Substitutions in a minibinder against HypC

The target was the bacterial hydrogenase isoenzymes formation protein HypC.

Target sequence: MCLGIPGKVVETYREHDVLMGKVSFAGVARRVCLEHVPDARPGDYVLVHVGFALSRIDEDEARRVFEFLEQMDQLGELEDGAPRAGERPPPTAPAP

Starting binder sequence: MSKRELRRIAETALRIFREGSPDMDYEFDRLIRELEKDDSPDAEFLANLLEVMRELGEPFVRILEKFLRGLQ

Computed backbone of the complex, before any changes:
């Protein structure tokens, strides 16, 4: 499934003549190619897949996508998880 | 990884994509694995670009063409 992760464009620049951006995901910035969304500007939100922006979205859309992803996470592992825990449990074992 | 090697890989991928080879998935996997042996940002970018081209197709081919021109 090609579901993008929402991020906020912090700045734009070019590398090898390719439009790139620094995009913040929950405060962590990563390099993202913006060529598919060339009108993205600092302050805009984009959906990012595999380091490539797929579309520009507004703040309300970003919030909705983030909320959806949280719900999917609940359906996945964390829910189970209480997995044991999970989150915790792997107390991993500090082994012997 | 050198610019020369990155260019070779990118040109190979572009040719395979445009030919429409039935073995494209296999050939892209080979190229991606080669790129993944290198930690450089350009190798990582190209590996990710090949993955996106395989998944989403033509819109991302132009990015590869731009990357090639920028490598010189």

All structures and effects described here came from computation, and none was measured in an experiment.

Design 1 changed binder lysine 3 to glutamate and valine 52 to asparagine, and was a better predicted binder. Val52 had rested against the target's Val50 and Phe52. Asn52 kept the Phe52 contact and hydrogen bonded to the Val50 backbone, which a valine side chain cannot do. Position 3 had no stable contact, so Asn52 seemed the likelier cause, though it was not tested alone. This became the running best.

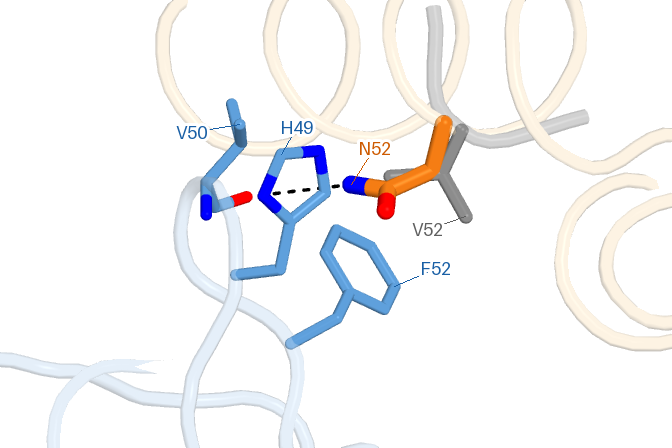
Valine 52 (gray) to asparagine (orange), with target His49, Val50 and Phe52 in blue. In every panel, a dashed line is a polar contact in that particular model; the text goes by what most predictions agree on, which may be fewer bonds.

Design 2 changed glutamate 36 to arginine and phenylalanine 60 to threonine, a predicted loss. Binder Phe60 had lain against target His36 and Phe52, whereas the smaller threonine only grazed His36. Arg36 hardly reached target Val50, so lost ring packing was the more plausible explanation.

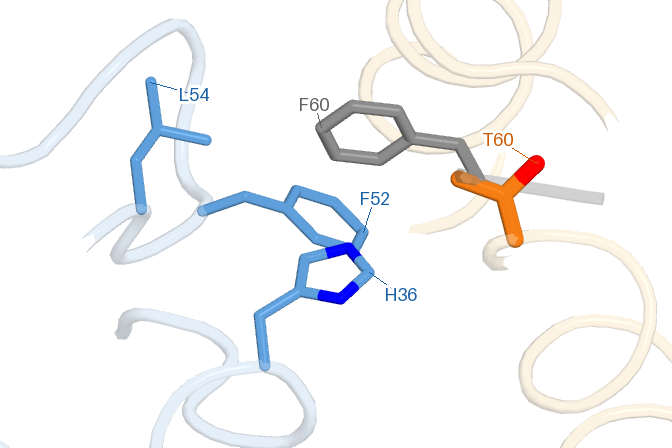
Phenylalanine 60 to threonine, with target His36, Phe52 and Leu54.

Design 3 paired leucine 49 to alanine with phenylalanine 60 to threonine, and computed binding stayed about level with the running best. Both smaller side chains still reached target Phe52, and binder Glu44 gained a salt bridge to target Arg31. These contacts may have offset the missing ring. Neither substitution was kept.

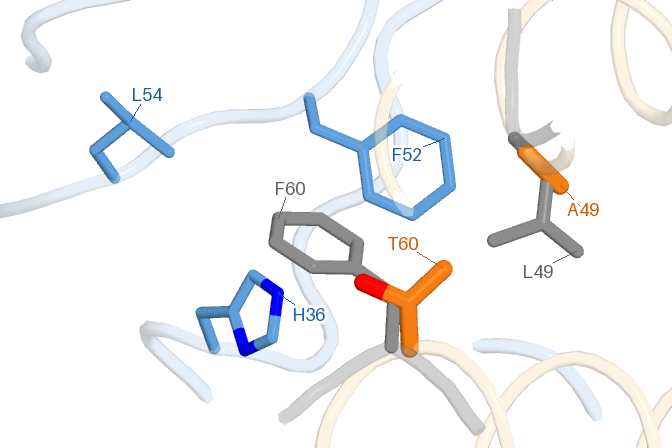
Phenylalanine 60 to threonine and leucine 49 to alanine, with target His36, Phe52 and Leu54.

Design 4 combined glutamate 36 to arginine with leucine 49 to alanine, leaving predicted affinity essentially unchanged. Alanine again preserved leucine's contact with target Phe52, and the salt bridge to target Arg31 reappeared. This pointed to Thr60 as the problem in design 2. The running best stayed as it was.

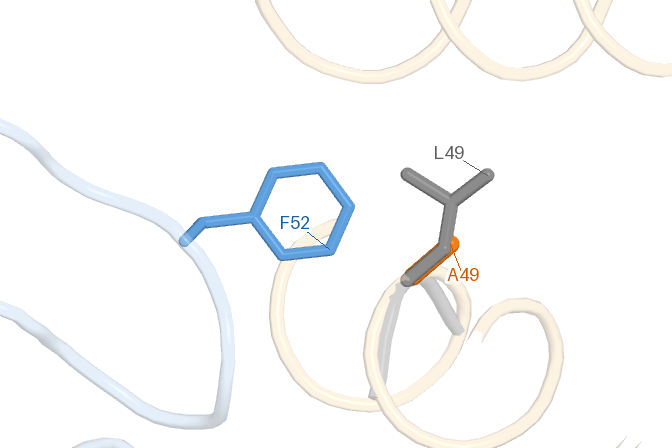
Leucine 49 to alanine, with target Phe52.

Design 5 changed leucine 49 to isoleucine and proline 59 to asparagine, and predicted affinity fell sharply. Leu49 had touched target Phe52, and the Pro59 backbone had hydrogen bonded to target His36. The variant could not be placed reliably on the target. Branching near the backbone or losing proline's rigidity might have disturbed the binder's helices.

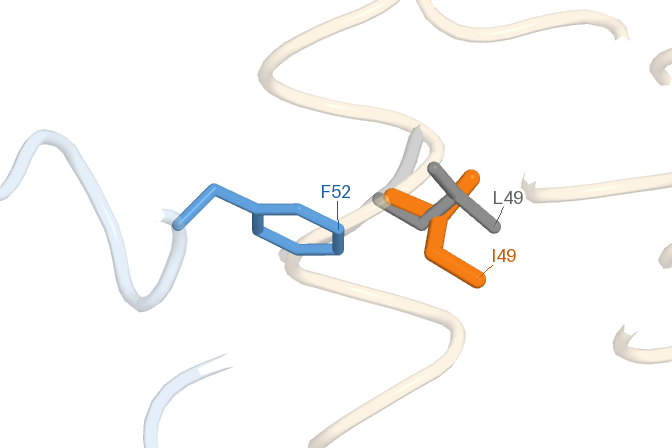
Leucine 49 to isoleucine, overlaid on the earlier pose, with target Phe52.

Design 6, aspartate 42 to glycine with leucine 49 to phenylalanine, was a much poorer predicted binder. Its binding position was uncertain. Glycine removed the side chain that had met target His16, where Asp42 made a hydrogen bond, and the added ring may have crowded target Phe52.

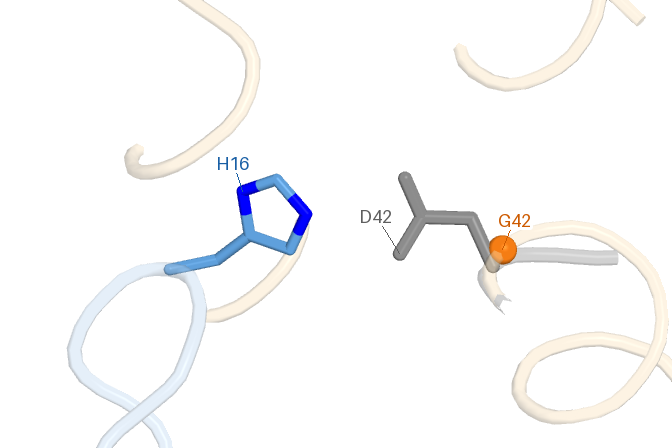
Aspartate 42 to glycine, overlaid on the earlier pose, with target His16.

In design 7, asparagine 48 to isoleucine and isoleucine 63 to asparagine brought a large predicted loss. Asn48 had contacted target Val50 and Phe52, while Ile63 had nestled among target Cys33, Glu35, His36 and Phe52. No dependable complex emerged, but a polar amide was probably a poor replacement for that hydrophobic packing.

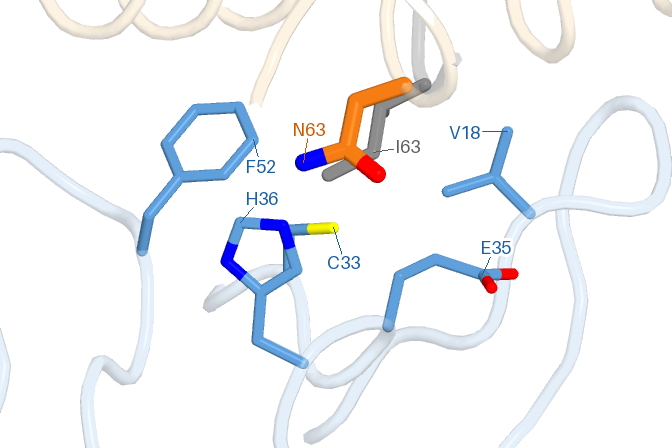
Isoleucine 63 to asparagine, overlaid on the earlier pose, with target Cys33, Glu35, His36 and Phe52.

Design 8 changed phenylalanine 45 to leucine and asparagine 48 to aspartate, and computed binding went far down. Phe45 had spanned target Val18, Met20, Cys33 and Phe52, but leucine reached only Met20 and Phe52. Asp48 stayed against target Val50 and Phe52, putting a charge beside nonpolar groups. Either change could have been costly.

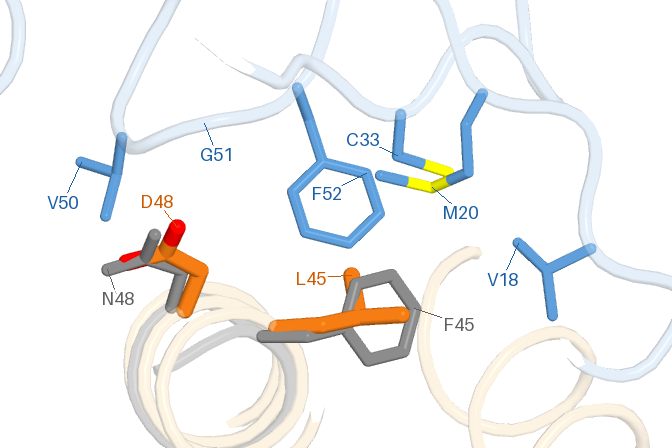
Phenylalanine 45 to leucine and asparagine 48 to aspartate, with target Val18, Met20, Cys33, Val50 and Phe52.

Design 9 introduced asparagine 52 to tyrosine and isoleucine 63 to lysine, a pair expected to hurt binding greatly. Without a trustworthy model, the new contacts were unknown. Tyrosine may have been too bulky where Asn52 had bonded to the target's Val50 backbone, and lysine brought a charge to the position that had covered target Cys33 and Phe52.

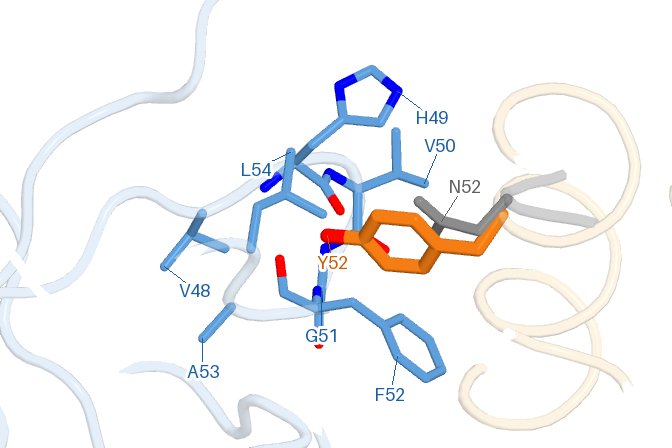
Asparagine 52 to tyrosine, overlaid on the earlier pose, with target His49, Val50, Gly51 and Phe52.

Design 10 changed phenylalanine 45 to tyrosine and glutamate 51 to tryptophan, and predicted affinity dropped steeply. The complex was too uncertain to interpret. Tyrosine's hydroxyl may have suited the nonpolar patch around target Met20 badly, or tryptophan may not have fitted where Glu51 had touched target Val50.

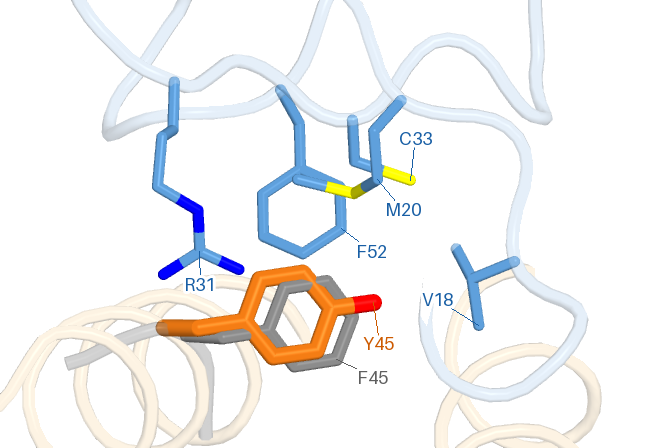
Phenylalanine 45 to tyrosine, with target Val18, Met20, Arg31, Cys33 and Phe52.

Design 11, asparagine 48 to serine plus leucine 56 to tyrosine, was a far poorer predicted binder. The shorter serine only brushed target Val50 and Phe52, and Tyr56 lay against target His49, whereas leucine had met target Cys2. Binder Asn52 also lost its contact with target Phe52, suggesting looser packing along the third helix.

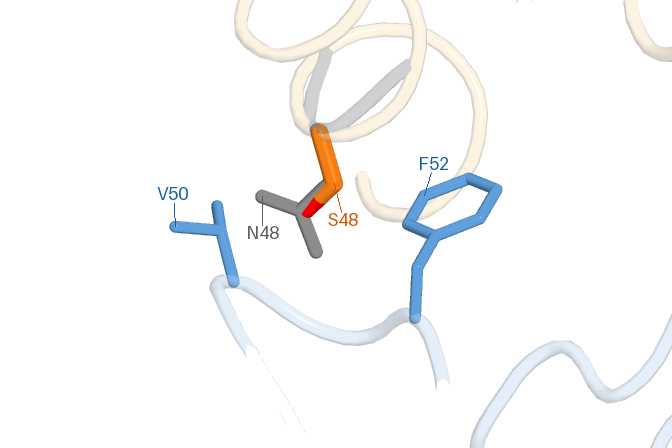
Asparagine 48 to serine, with target Val50 and Phe52.

Design 12 changed phenylalanine 60 to isoleucine and phenylalanine 67 to arginine, a large predicted loss. On the binder's fourth helix, Phe60 had met target His36 and Phe52, and Phe67 had met target His16. Losing both flat rings plausibly weakened this packing, although no reliable arrangement was found to show it.

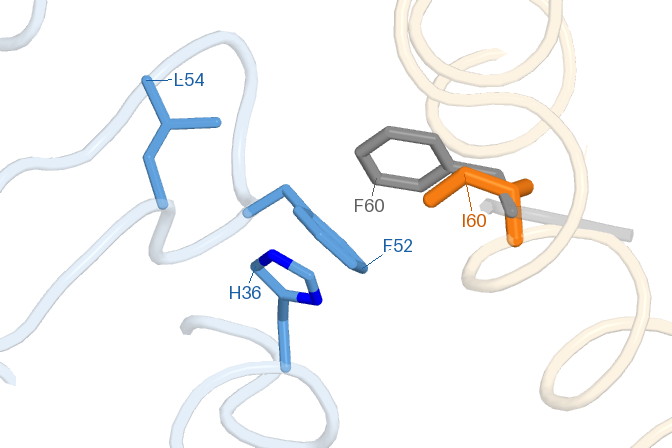
Phenylalanine 60 to isoleucine, with target His36, Phe52 and Leu54.

With aspartate 42 to glutamine and leucine 49 to phenylalanine in design 13, computed binding went down sharply. As in design 6, the binder's placement was doubtful. The shared Phe49 suggested crowding at target Phe52, but both designs also gave up the aspartate that had bonded to target His16, so the causes could not be separated.

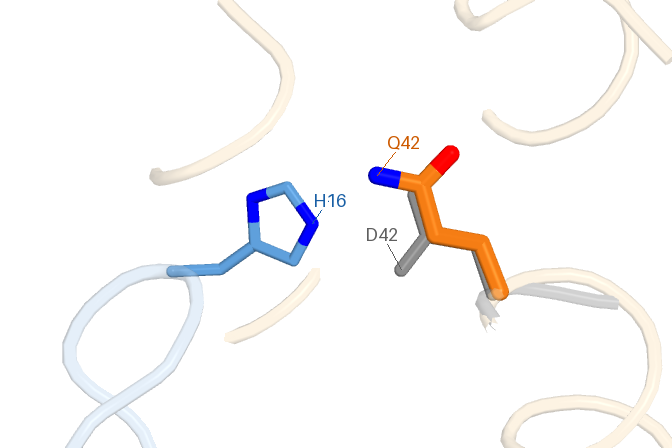
Aspartate 42 to glutamine, overlaid on the earlier pose, with target His16.

Design 14 changed glutamate 55 to lysine and proline 59 to tyrosine, and predicted affinity fell a long way. Glu55 had hydrogen bonded to target His49, and Pro59 had sat beside target His36. The new contacts could not be established, leaving both the charge reversal and the bulky ring as suspects.

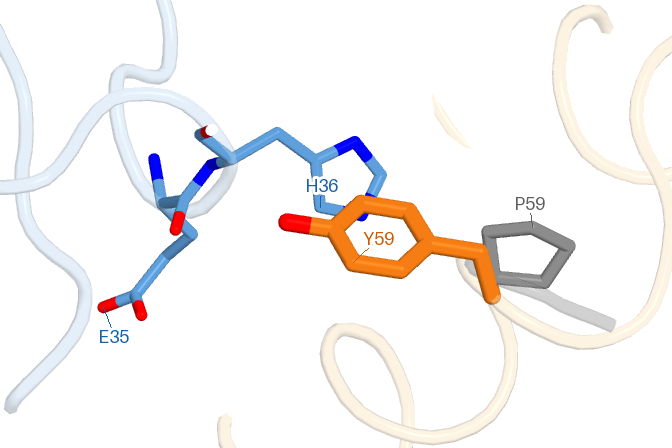
Proline 59 to tyrosine, overlaid on the earlier pose, with target Glu35 and His36.

In design 15, glutamate 55 to glycine and leucine 56 to glutamine were expected to hurt binding. The hydrogen bond to target His49 and the packing against target Cys2 both disappeared, and neither new residue found a lasting partner. A salt bridge gained between binder Glu44 and target Arg31 apparently did not make up the difference.

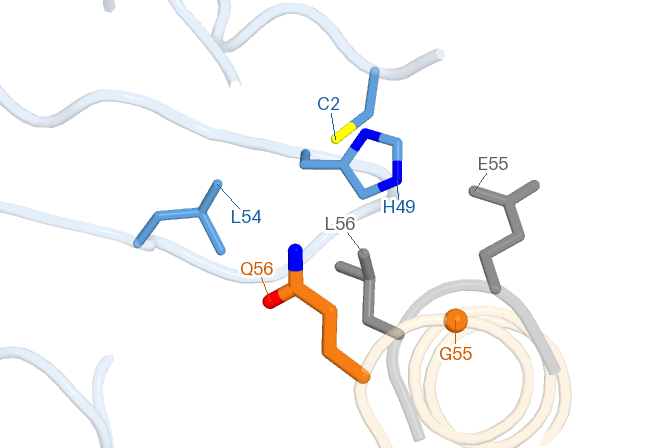
Leucine 56 to glutamine and glutamate 55 to glycine, with target Cys2, His49 and Leu54.

Design 16 changed proline 41 to glutamate and asparagine 52 to valine, giving a poorer predicted binder. Glu41 made fuller contact with target Arg31 than proline had, but came near the like charge of target Glu15. Val52 touched target Val50 and Phe52 without the backbone hydrogen bond. Repulsion, the missing bond or both could have contributed.

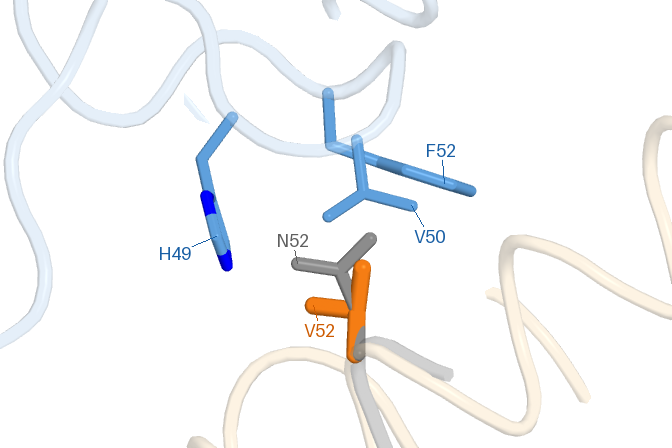
Asparagine 52 to valine, with target His49, Val50 and Phe52.

Design 17 combined asparagine 52 to valine with valine 61 to alanine, and computed binding hardly moved. Val52 again traded the hydrogen bond for packing against target Val50, while position 61 had no stable target contact. This cast doubt on how much the bond alone had mattered in design 1, which remained the running best.

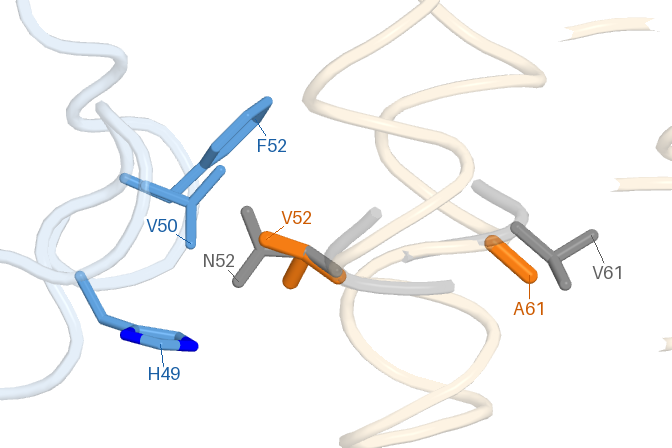
Asparagine 52 to valine and valine 61 to alanine, with target His49, Val50 and Phe52.

Design 18 changed glutamate 51 to isoleucine and methionine 53 to isoleucine, and predicted affinity rose. Ile51 contacted target Val50 as glutamate had, but offered it a nonpolar partner. Position 53 made no lasting target contact, though it might have acted through the binder's own packing. The binder's Pro41 backbone also gained a hydrogen bond to target Arg31. Neither substitution was isolated, and both entered the running best.

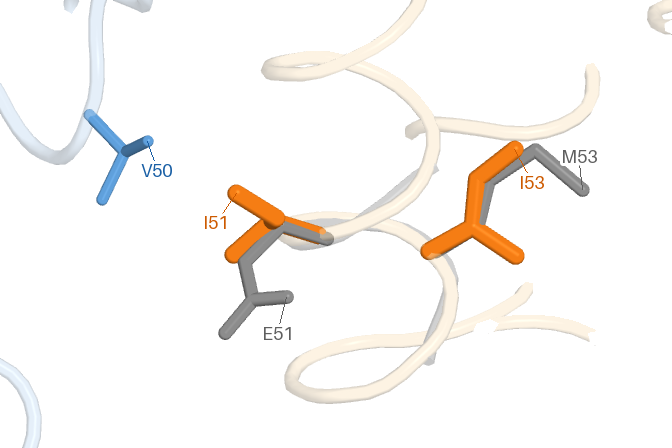
Glutamate 51 to isoleucine and methionine 53 to isoleucine, with target Val50.

Design 19 changed methionine 1 to proline and phenylalanine 60 to threonine, a large predicted loss against the new running best. Position 1 had no stable target contact before or after. Thr60 hydrogen bonded to target His36 but gave up the ring's packing against His36 and Phe52, probably an unfavorable exchange.

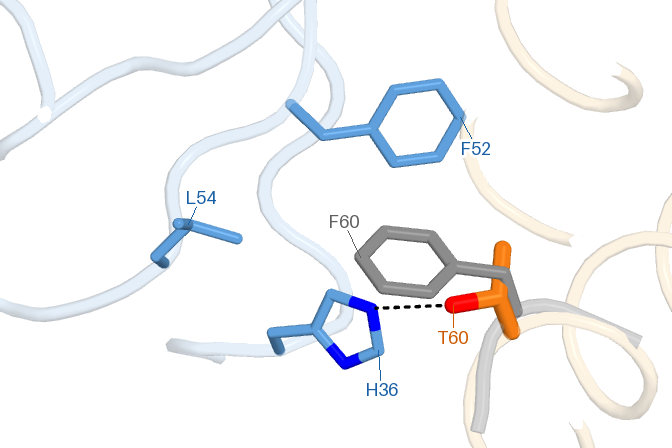
Phenylalanine 60 to threonine, with target His36, Phe52 and Leu54.

The best overall was design 18, a far better predicted binder than the start, with a confidently modelled interface. It carried lysine 3 to glutamate, glutamate 51 to isoleucine, valine 52 to asparagine and methionine 53 to isoleucine.

Final binder sequence: MSERELRRIAETALRIFREGSPDMDYEFDRLIRELEKDDSPDAEFLANLLINIRELGEPFVRILEKFLRGLQ

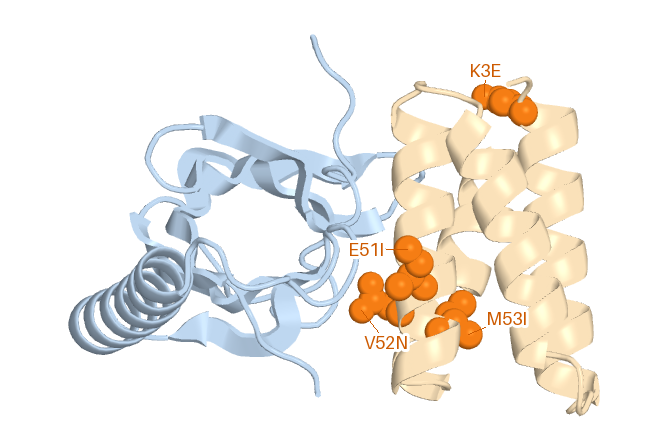
The final complex, with the target pale blue, the binder pale orange and side chains that differ from the start as orange spheres.

The predictions favored a binder whose third and fourth helices covered target Phe52 and the nonpolar surface around it. That meant phenylalanine at binder position 45, hydrophobic isoleucine at 63 and phenylalanine at 60, where threonine was tolerated only when it still reached target Phe52. Position 49 accepted leucine or alanine. Beside target Val50, the favored combination was Asn48, Ile51 and Asn52, although valine at 52 could also serve.

Around this center, the best design kept binder Asp42 and Phe67 at target His16, and binder Glu55 at target His49. Binder Lys66 formed a salt bridge with target Glu35 but was never varied. The backbone hydrogen bond from binder Pro59 to target His36 seemed dispensable, since several designs lost it at no predicted cost.

The predictions disfavored designs with polar or charged residues at binder position 63, leucine or tyrosine at 45, or new aromatic bulk at 49, 51, 52, 56 or 59. Because substitutions always came in pairs, each of these preferences remained an inference.